The target was a DUF2384 domain-containing protein.

Target sequence: MSAVLDFQQFAQGLQAADRPLIAPERFAAAFHLRQQDLAELAHVHRATVSAAPANVKLQQFMRDTLRVLSAAMEINPDQAQAMYWYKNTPIPEFQHRTGEQLVSAGKTEAVISYLLSIASGSTG

Starting minibinder sequence: MSEEELKRLLEAVRALRKEAREIIERSGNEELMRAYRKHSDAVREIAQDMKKNGVDEEEAYEALMELVSDLKELVKEAQ

Predicted complex (target, then binder):
């Protein structure tokens, strides 16, 4: 219960003050990414991250990241551990790519389906 | 997207920036001038990457087009 509230507060803190958009600088800080790292993951030029935060590809990547983190927390409600998993843990079912690599590769829905099946499928 | 199309877009952005500079300078607005200088930094980063042959041309094109949009907004605010 408190883990869900903490995630909602975390996600809300990434929002730009004047728009319903994720602020790339806040996202990068929270996910321990340099601006260039974020640009590479989202497949945009680093100037887009600083000068065009509303870019569709950039926003989609950041939203997808949050969706995968939320799904991972269905299994492990500790947000810090779920984030560590997302960034660092190769998933055997996905050729040992991490959640971060899979989101960058456009495989977000597959990762979410996988995580939700684990969260529910362990009981049948 | 060809390298030549990208170079032509960069030249067009530079021309638009020259016109915008006059308008923003006449406004006397320090905040708009600061935003204009940040815009300059973004354009310079793209141009540098184009020289290094390490730029993804589609990504650079998209960035320049969005910088054109941002520049138009600065000019509108300065008038």
């Amino acid at each position: 219960m408190s883990a869900v509230l903490d995630f909602q507060q975390f996600a809300q803190g990434l929002q730009a003050a004047d728009r319903p958009l994720i602020a790339p600088e806040r996202f990068a800080a929270a996910f321990h990414l340099r601006q260039q790292d974020l640009a590479e993951l989202a497949h945009v030029h680093r100037a887009t991250v600083s000068a065009a935060p509303a870019n569709v590809k950039l926003q989609q990547f950041m939203r997808d990241t949050l969706r995968v983190l939320s799904a991972a927390m269905e299994i492990n409600p500790d947000q810090a551990q779920a984030m560590y998993w997302y960034k660092n843990t190769p998933i055997p079912e996905f050729q040992h790519r991490t959640g971060e690599q899979l989101v960058s590769a456009g495989k977000t829905e597959a990762v979410i389906s996988y995580l939700l099946s684990i969260a529910s499928g362990s009981t049948g | 997207m060809s390298e030549e199309e990208l170079k032509r877009l960069l030249e067009a952005v530079r021309a638009l920036r020259k016109e915008a500079r006059e308008i923003i300078e006449r406004s006397g607005n320090e905040e708009l001038m600061r935003a204009y200088r940040k815009h300059s930094d973004a354009v310079r980063e793209i141009a540098q990457d184009m020289k290094k042959n390490g730029v993804d041309e589609e990504e650079a094109y998209e960035a320049l087009m969005e910088l054109v949009s941002d520049l138009k907004e600065l000019v509108k605010e300065a008038q």

All structures and effects were computed rather than measured, with each effect judged by how the predicted interface scored.

The first variant changed leucine 67 to methionine in the binder's third helix, where the leucine only grazed target Ala51. It came out ahead of the starting design in the prediction and became the baseline. Met67 rested against target Ala47, which suggested that a longer, unbranched side chain could reach this small nonpolar surface more easily.

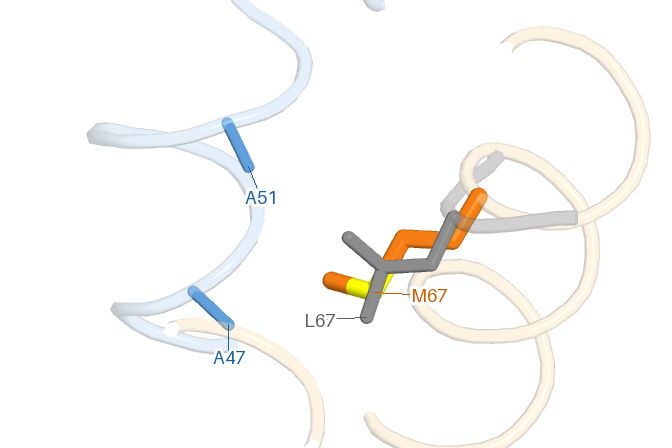
Leucine 67 to methionine, with the old side chain in gray, the new one in orange, and target Ala47 and Ala51 in blue. Dashes in these pictures mark polar contacts in a single prediction; the discussion ignores those that don't recur across predictions.

In the same helix, the mutation of glutamate 59 to isoleucine replaced a residue that lay against His43, Val44 and His45 in a target loop. Predicted binding was far weaker than for the baseline, and the glutamate was kept. The binder could not be placed reliably on the target, so there were no contacts to explain the loss in this sequence background.

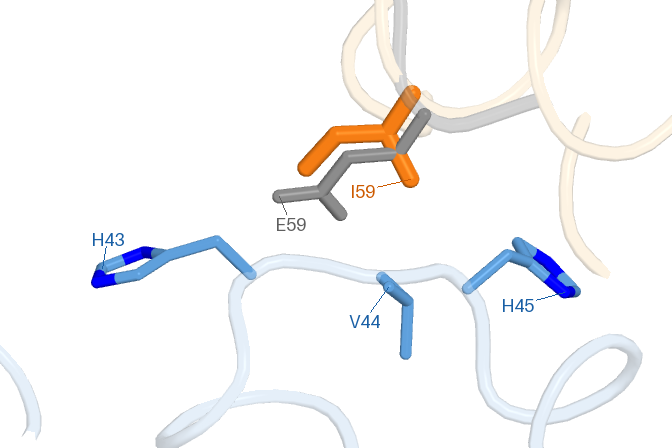
Glutamate 59 to isoleucine beside target His43, Val44 and His45, with the variant overlaid on the earlier pose.

The next mutation was histidine 39 to tyrosine, in the binder's second helix, where the histidine made only marginal contact with target Ala51. It was predicted to be beneficial and joined Met67 in the baseline. Tyr39 packed against Ala51, probably because its larger ring could cover the alanine's methyl group. Elsewhere, binder Glu59 lost its contact with target His45.

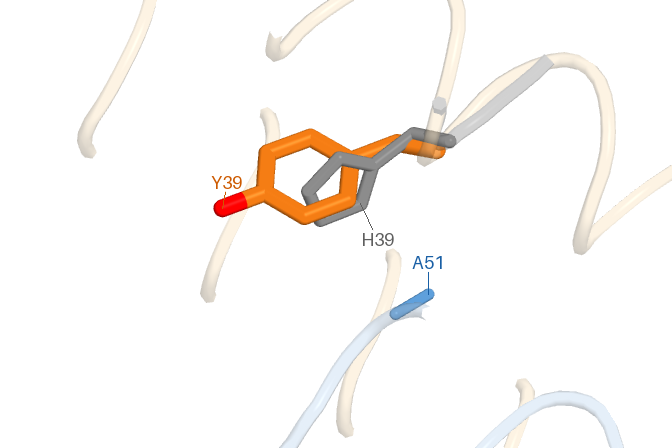
Histidine 39 to tyrosine, shown with target Ala51.

Further along the second helix, isoleucine 46 to alanine shortened a side chain that sat against target His45 and Ala47. This variant was far inferior by the score and was set aside. No dependable binding arrangement emerged. A lone methyl group presumably could not fill the space that the branched isoleucine had occupied.

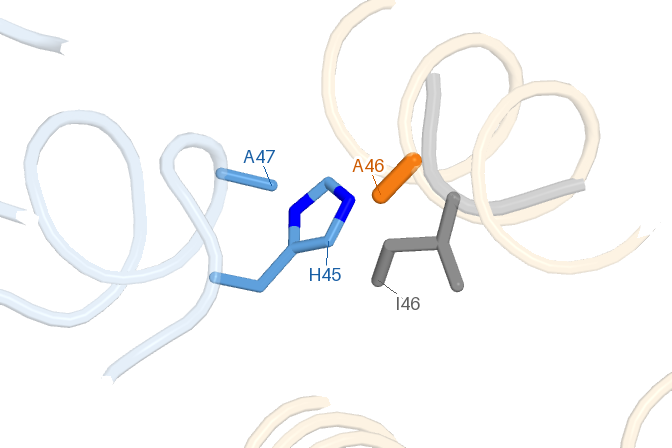
Isoleucine 46 to alanine near target His45 and Ala47, with the variant placed on the earlier pose.

Another variant changed isoleucine 46 to glycine, removing the side chain that met target His45 and Ala47 altogether. The mutation was predicted to destabilize the complex severely, and Ile46 stayed. The binder's position was again uncertain. Glycine can loosen a helix, but alanine favors helices and had also fared badly, so lost nonpolar packing was the likelier common cause.

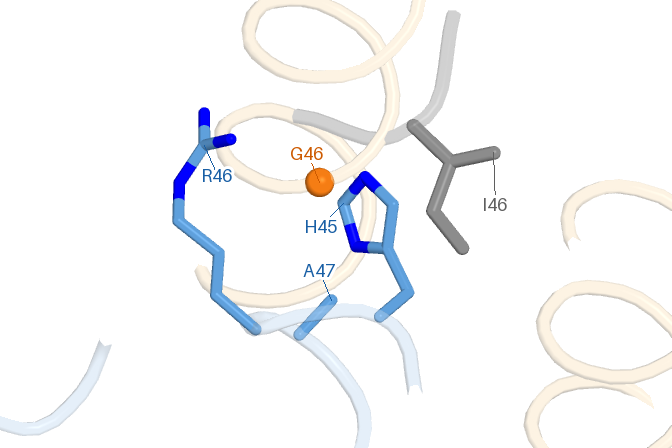
Isoleucine 46 to glycine, superimposed on the earlier pose with target His45, Arg46 and Ala47.

Glutamate 59 to phenylalanine put an aromatic ring where the baseline touched target His43 and Val44. The variant fell far behind in the prediction and was dropped. Phe59 still met both residues, while binder Ala63 gained contact with target His45 and binder Met67 with target Thr48. These contacts did not account for the loss. The rigid ring may have suited the loop poorly, and added contacts alone were evidently no guarantee of a better design.

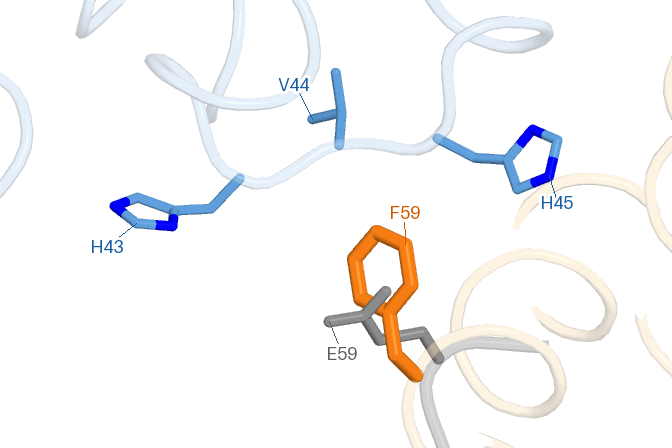
Glutamate 59 to phenylalanine beside target His43, Val44 and His45, with the old binder overlaid on the new pose.

In the second helix, glutamate 45 to tryptophan altered a residue that brushed target His45, Arg46 and Ala47. It was predicted to be strongly deleterious, leaving the baseline unchanged. The modelled complex had no reliable geometry. Removing a negative charge near target Arg46 may have been costly, and the bulky indole may also have been hard to accommodate.

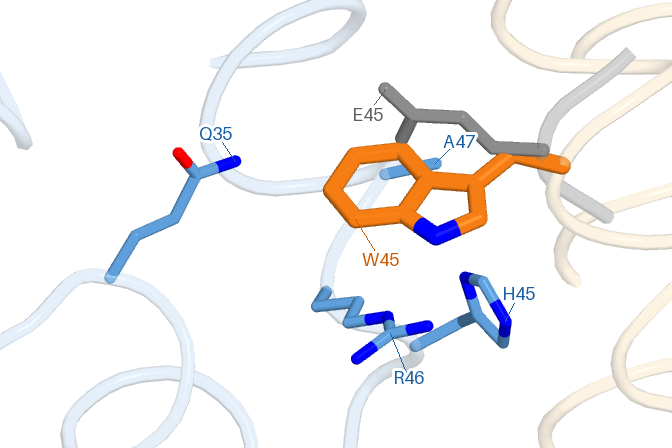
Glutamate 45 to tryptophan, shown with target Gln35, His45, Arg46 and Ala47.

One helical turn away, alanine 42 to leucine enlarged a binder residue that lightly touched target Ala47 and Ala51. Predicted binding was much weaker, so the alanine remained. Leu42 did pack against both target alanines, but the binder shifted and its Lys38 lost contact with target Ala51. The larger side chain seemed to act as a wedge between surfaces that were already close.

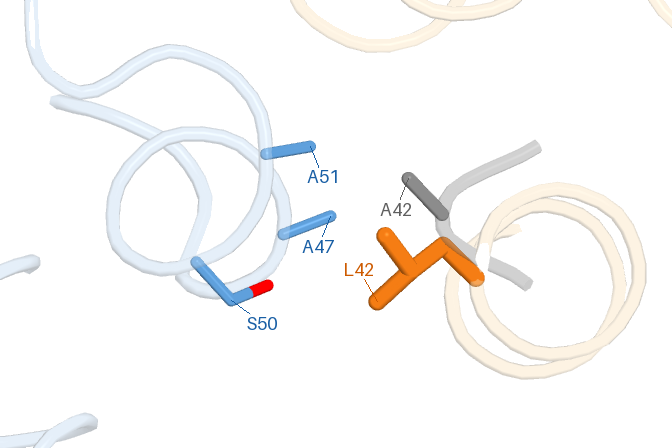
Alanine 42 to leucine, facing target Ala47, Ser50 and Ala51.

The mutation of valine 55 to proline fell in a binder loop, where the valine had only a glancing contact with target His45. The variant was inferior by the score and was not carried forward. Pro55 made no consistent contact with the target. Binder Glu45 and Ala63 gained contacts with target Arg46 and His45, respectively, while binder Met67 lost one that it made with target Ala51 in the baseline. Proline restricts the backbone and may have changed how the neighboring helices were presented.

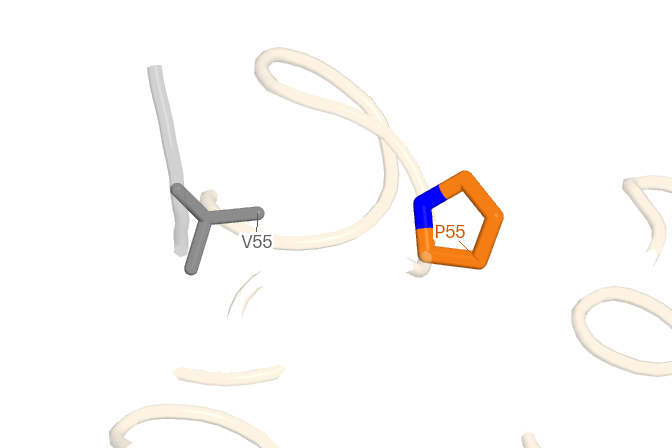
Valine 55 to proline, with the old binder overlaid on the new pose and no target residue near enough to draw.

Isoleucine 46 to serine placed a small polar group at the binder position that leaned on target His45 and Ala47. This variant came out far behind the baseline, which kept its isoleucine. As with alanine and glycine, no trustworthy placement was found. The agreement among these small replacements pointed to a need for hydrophobic bulk that a hydroxyl group could not meet.

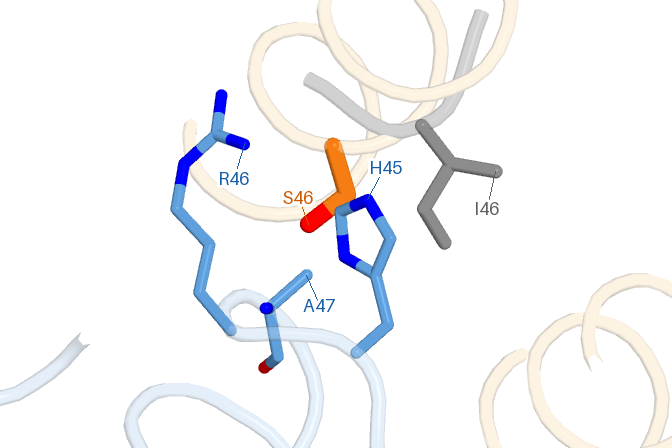
Isoleucine 46 to serine near target His45, Arg46 and Ala47, with the variant superimposed on the earlier pose.

A double variant combined valine 55 to tyrosine with glutamate 59 to phenylalanine. In the baseline, the valine skimmed target His45 and the glutamate lay against target His43 and Val44. The pair was predicted to be deleterious, and neither mutation was kept. Tyr55 found no stable partner, Phe59 packed only against His43, and binder Ala63 gained contact with target His45. The loss was smaller than with Phe59 alone, so the tyrosine appeared to offset part of it, although the contacts did not show how.

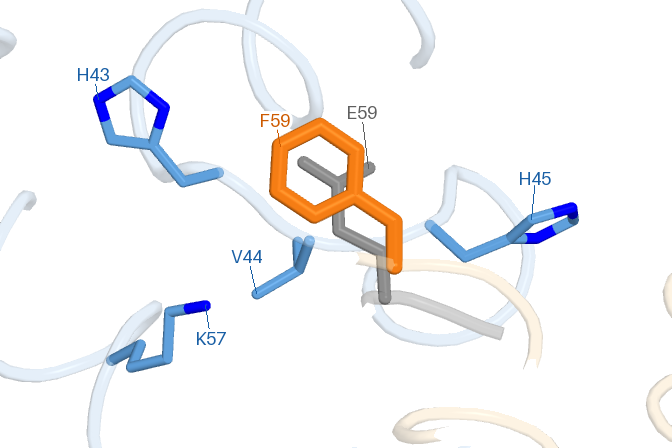
Glutamate 59 to phenylalanine in the double variant, with target His43, Val44, His45 and Lys57.

Alanine 42 to isoleucine introduced a branched side chain where the binder just reached target Ala47 and Ala51. It was predicted to destabilize the complex greatly, and Ala42 was retained. The binder had no well-defined position on the target. Taken with the leucine result, this suggested that position 42 had little room to spare, even for a nonpolar group facing nonpolar neighbors.

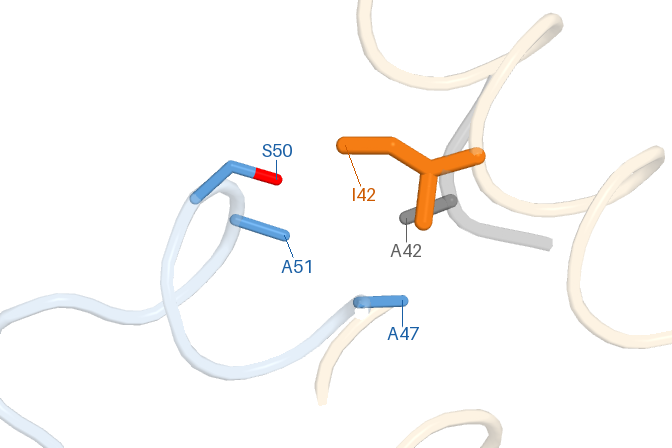
Alanine 42 to isoleucine, shown with target Ala47, Ser50 and Ala51.

Glutamate 59 to isoleucine was then tested on the baseline containing Tyr39, in which the glutamate touched target His43 and Val44. Predicted binding was stronger, and Ile59 entered the baseline. It packed against target His43, Val44 and His45, while binder Glu45 gained contact with target Arg46 and binder Ala63 with target His45. A compact hydrophobic side chain plausibly suited the valine and the faces of the histidine rings. The same mutation had been strongly unfavorable when the binder carried His39, the only other difference, so its value appeared to depend on Tyr39, perhaps through the way that residue seated the binder.

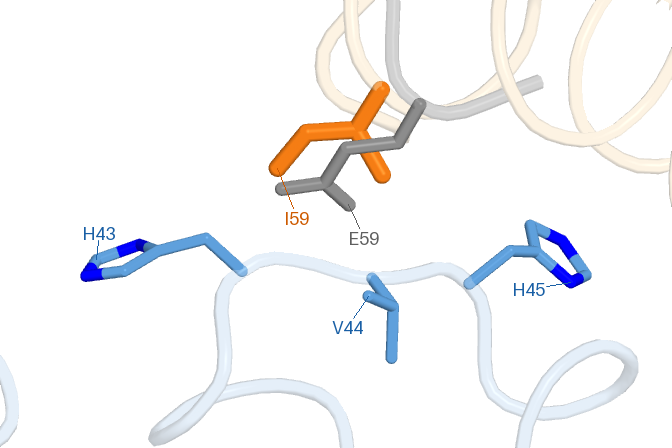
Glutamate 59 to isoleucine, shown with target His43, Val44 and His45.

Glutamate 45 to lysine reversed the charge of a binder residue that now lay against target Arg46 and formed a salt bridge with it. By the score the variant was far inferior, and Glu45 stayed. Lys45 made only faint contact with target His45 and Arg46. An attraction had probably become a repulsion, and the earlier tryptophan result was also consistent with a preference for an acid here.

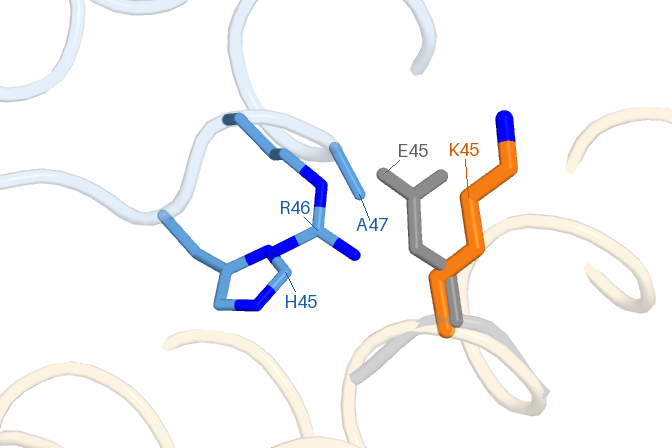
Glutamate 45 to lysine beside target His45, Arg46 and Ala47.

The next variant paired aspartate 49 to leucine with isoleucine 59 to glutamine. Binder Asp49, in the second helix, formed a hydrogen bond to target His45 and a salt bridge with target Arg46, while Ile59 covered target His43, Val44 and His45. Together the mutations were predicted to be highly deleterious, and both were discarded. No credible arrangement of the complex was obtained. Leucine could not supply the aspartate's polar bonds, and glutamine was less hydrophobic than isoleucine, but the loss could not be assigned to either alone.

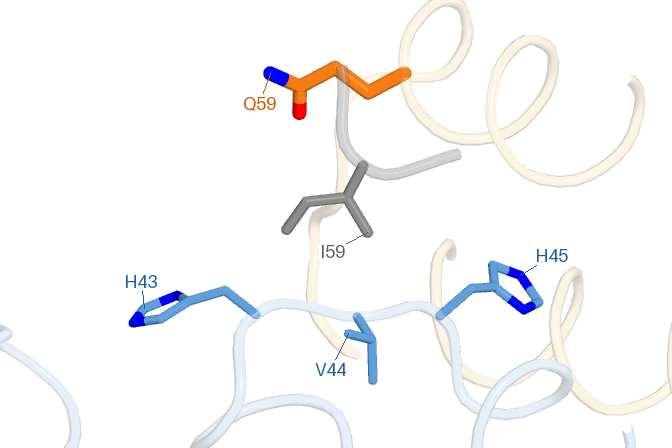
Isoleucine 59 to glutamine near target His43, Val44 and His45, with the double variant overlaid on the earlier pose.

Asparagine 53 to glycine, in a binder loop, was combined with aspartate 70 to lysine, in the third helix. Neither original residue had a lasting contact with the target. The variant was superior by the score, and both mutations passed into the baseline. The new residues had no lasting contacts either, although binder Tyr39 regained its packing against target Ala51, which had lapsed in the preceding baseline. The benefit was presumably indirect, perhaps arising from an easier loop turn or altered surface charge, and the two contributions could not be separated.

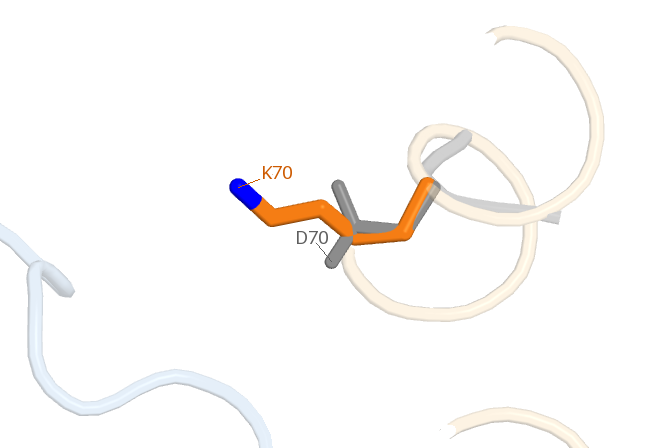
Aspartate 70 to lysine, with no target residue close enough to be shown.

Isoleucine 59 to leucine exchanged one isomer for another at the binder position spanning target His43, Val44 and His45. The variant came out behind in the prediction, so Ile59 was kept. Leu59 packed against His43 alone. Because the two side chains match in size and are similarly hydrophobic, shape was the likely difference, with branching next to the backbone fitting this loop better.

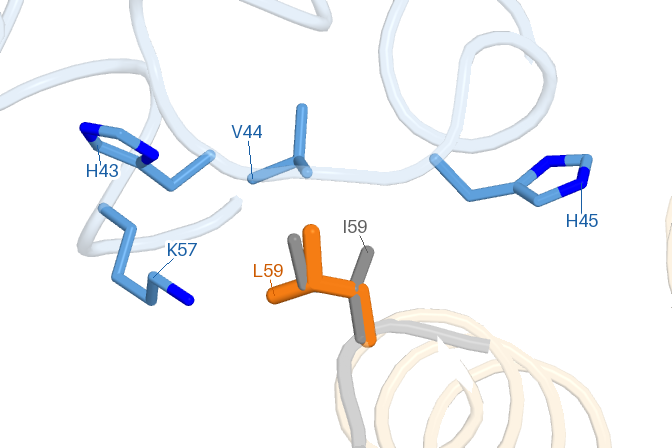
Isoleucine 59 to leucine, shown with target His43, Val44, His45 and Lys57.

Methionine 67 to arginine put a charge on a binder position that rested against target Ala51 in the baseline. Predicted binding was far weaker, and the methionine was retained. The binder could no longer be positioned with confidence. The small, mostly nonpolar target side chains nearby probably offered little to compensate for burying a guanidinium group.

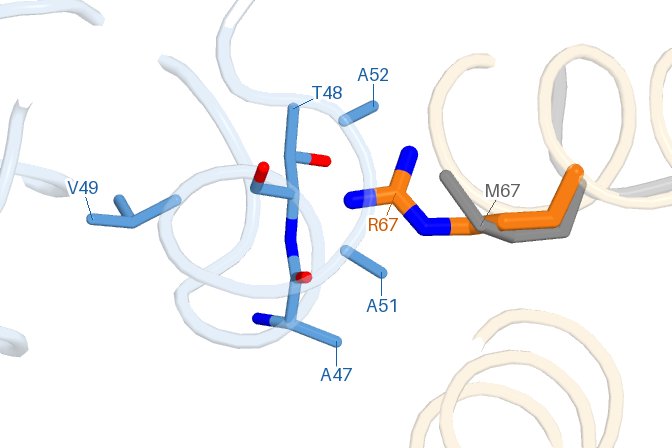
Methionine 67 to arginine, overlaid on the earlier pose with target Ala47, Thr48, Val49, Ala51 and Ala52.

The best design overall carried histidine 39 to tyrosine, asparagine 53 to glycine, glutamate 59 to isoleucine, leucine 67 to methionine and aspartate 70 to lysine. It came out far ahead of the starting design in the prediction, and its interface was modelled with confidence.

Final minibinder sequence: MSEEELKRLLEAVRALRKEAREIIERSGNEELMRAYRKYSDAVREIAQDMKKGGVDEEIAYEALMEMVSKLKELVKEAQ

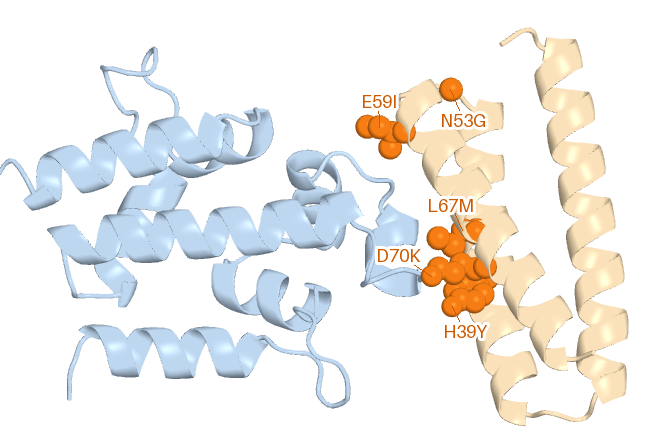
The whole final complex, with the target in pale blue, the binder in pale orange, and side chains that differ from the start as orange spheres.

Against this target, the predictions favored well-fitted, largely nonpolar side chains over the stretch from His43 to Ala51. Binder position 46 needed the bulk of isoleucine against target His45 and Ala47. Binder Tyr39 and Met67, an aromatic ring and a flexible nonpolar chain, joined Lys38 around target Ala51. With Tyr39 present, isoleucine was the best residue tried at binder position 59 for the target loop of His43, Val44 and His45, and binder Ala63 added a contact with target His45.

The favored design also matched the target's polar groups with acids. Binder Asp49 engaged target His45 and Arg46, and glutamate was preferred at binder position 45, near the same arginine. Binder Glu62 formed a salt bridge with target Lys57 and binder Glu66 a hydrogen bond with target Asn55, although neither was tested by mutation. On the binder, the predictions disfavored small residues at position 46, larger ones at 42, tryptophan or lysine at 45, proline at 55, phenylalanine or leucine at 59, and arginine at 67.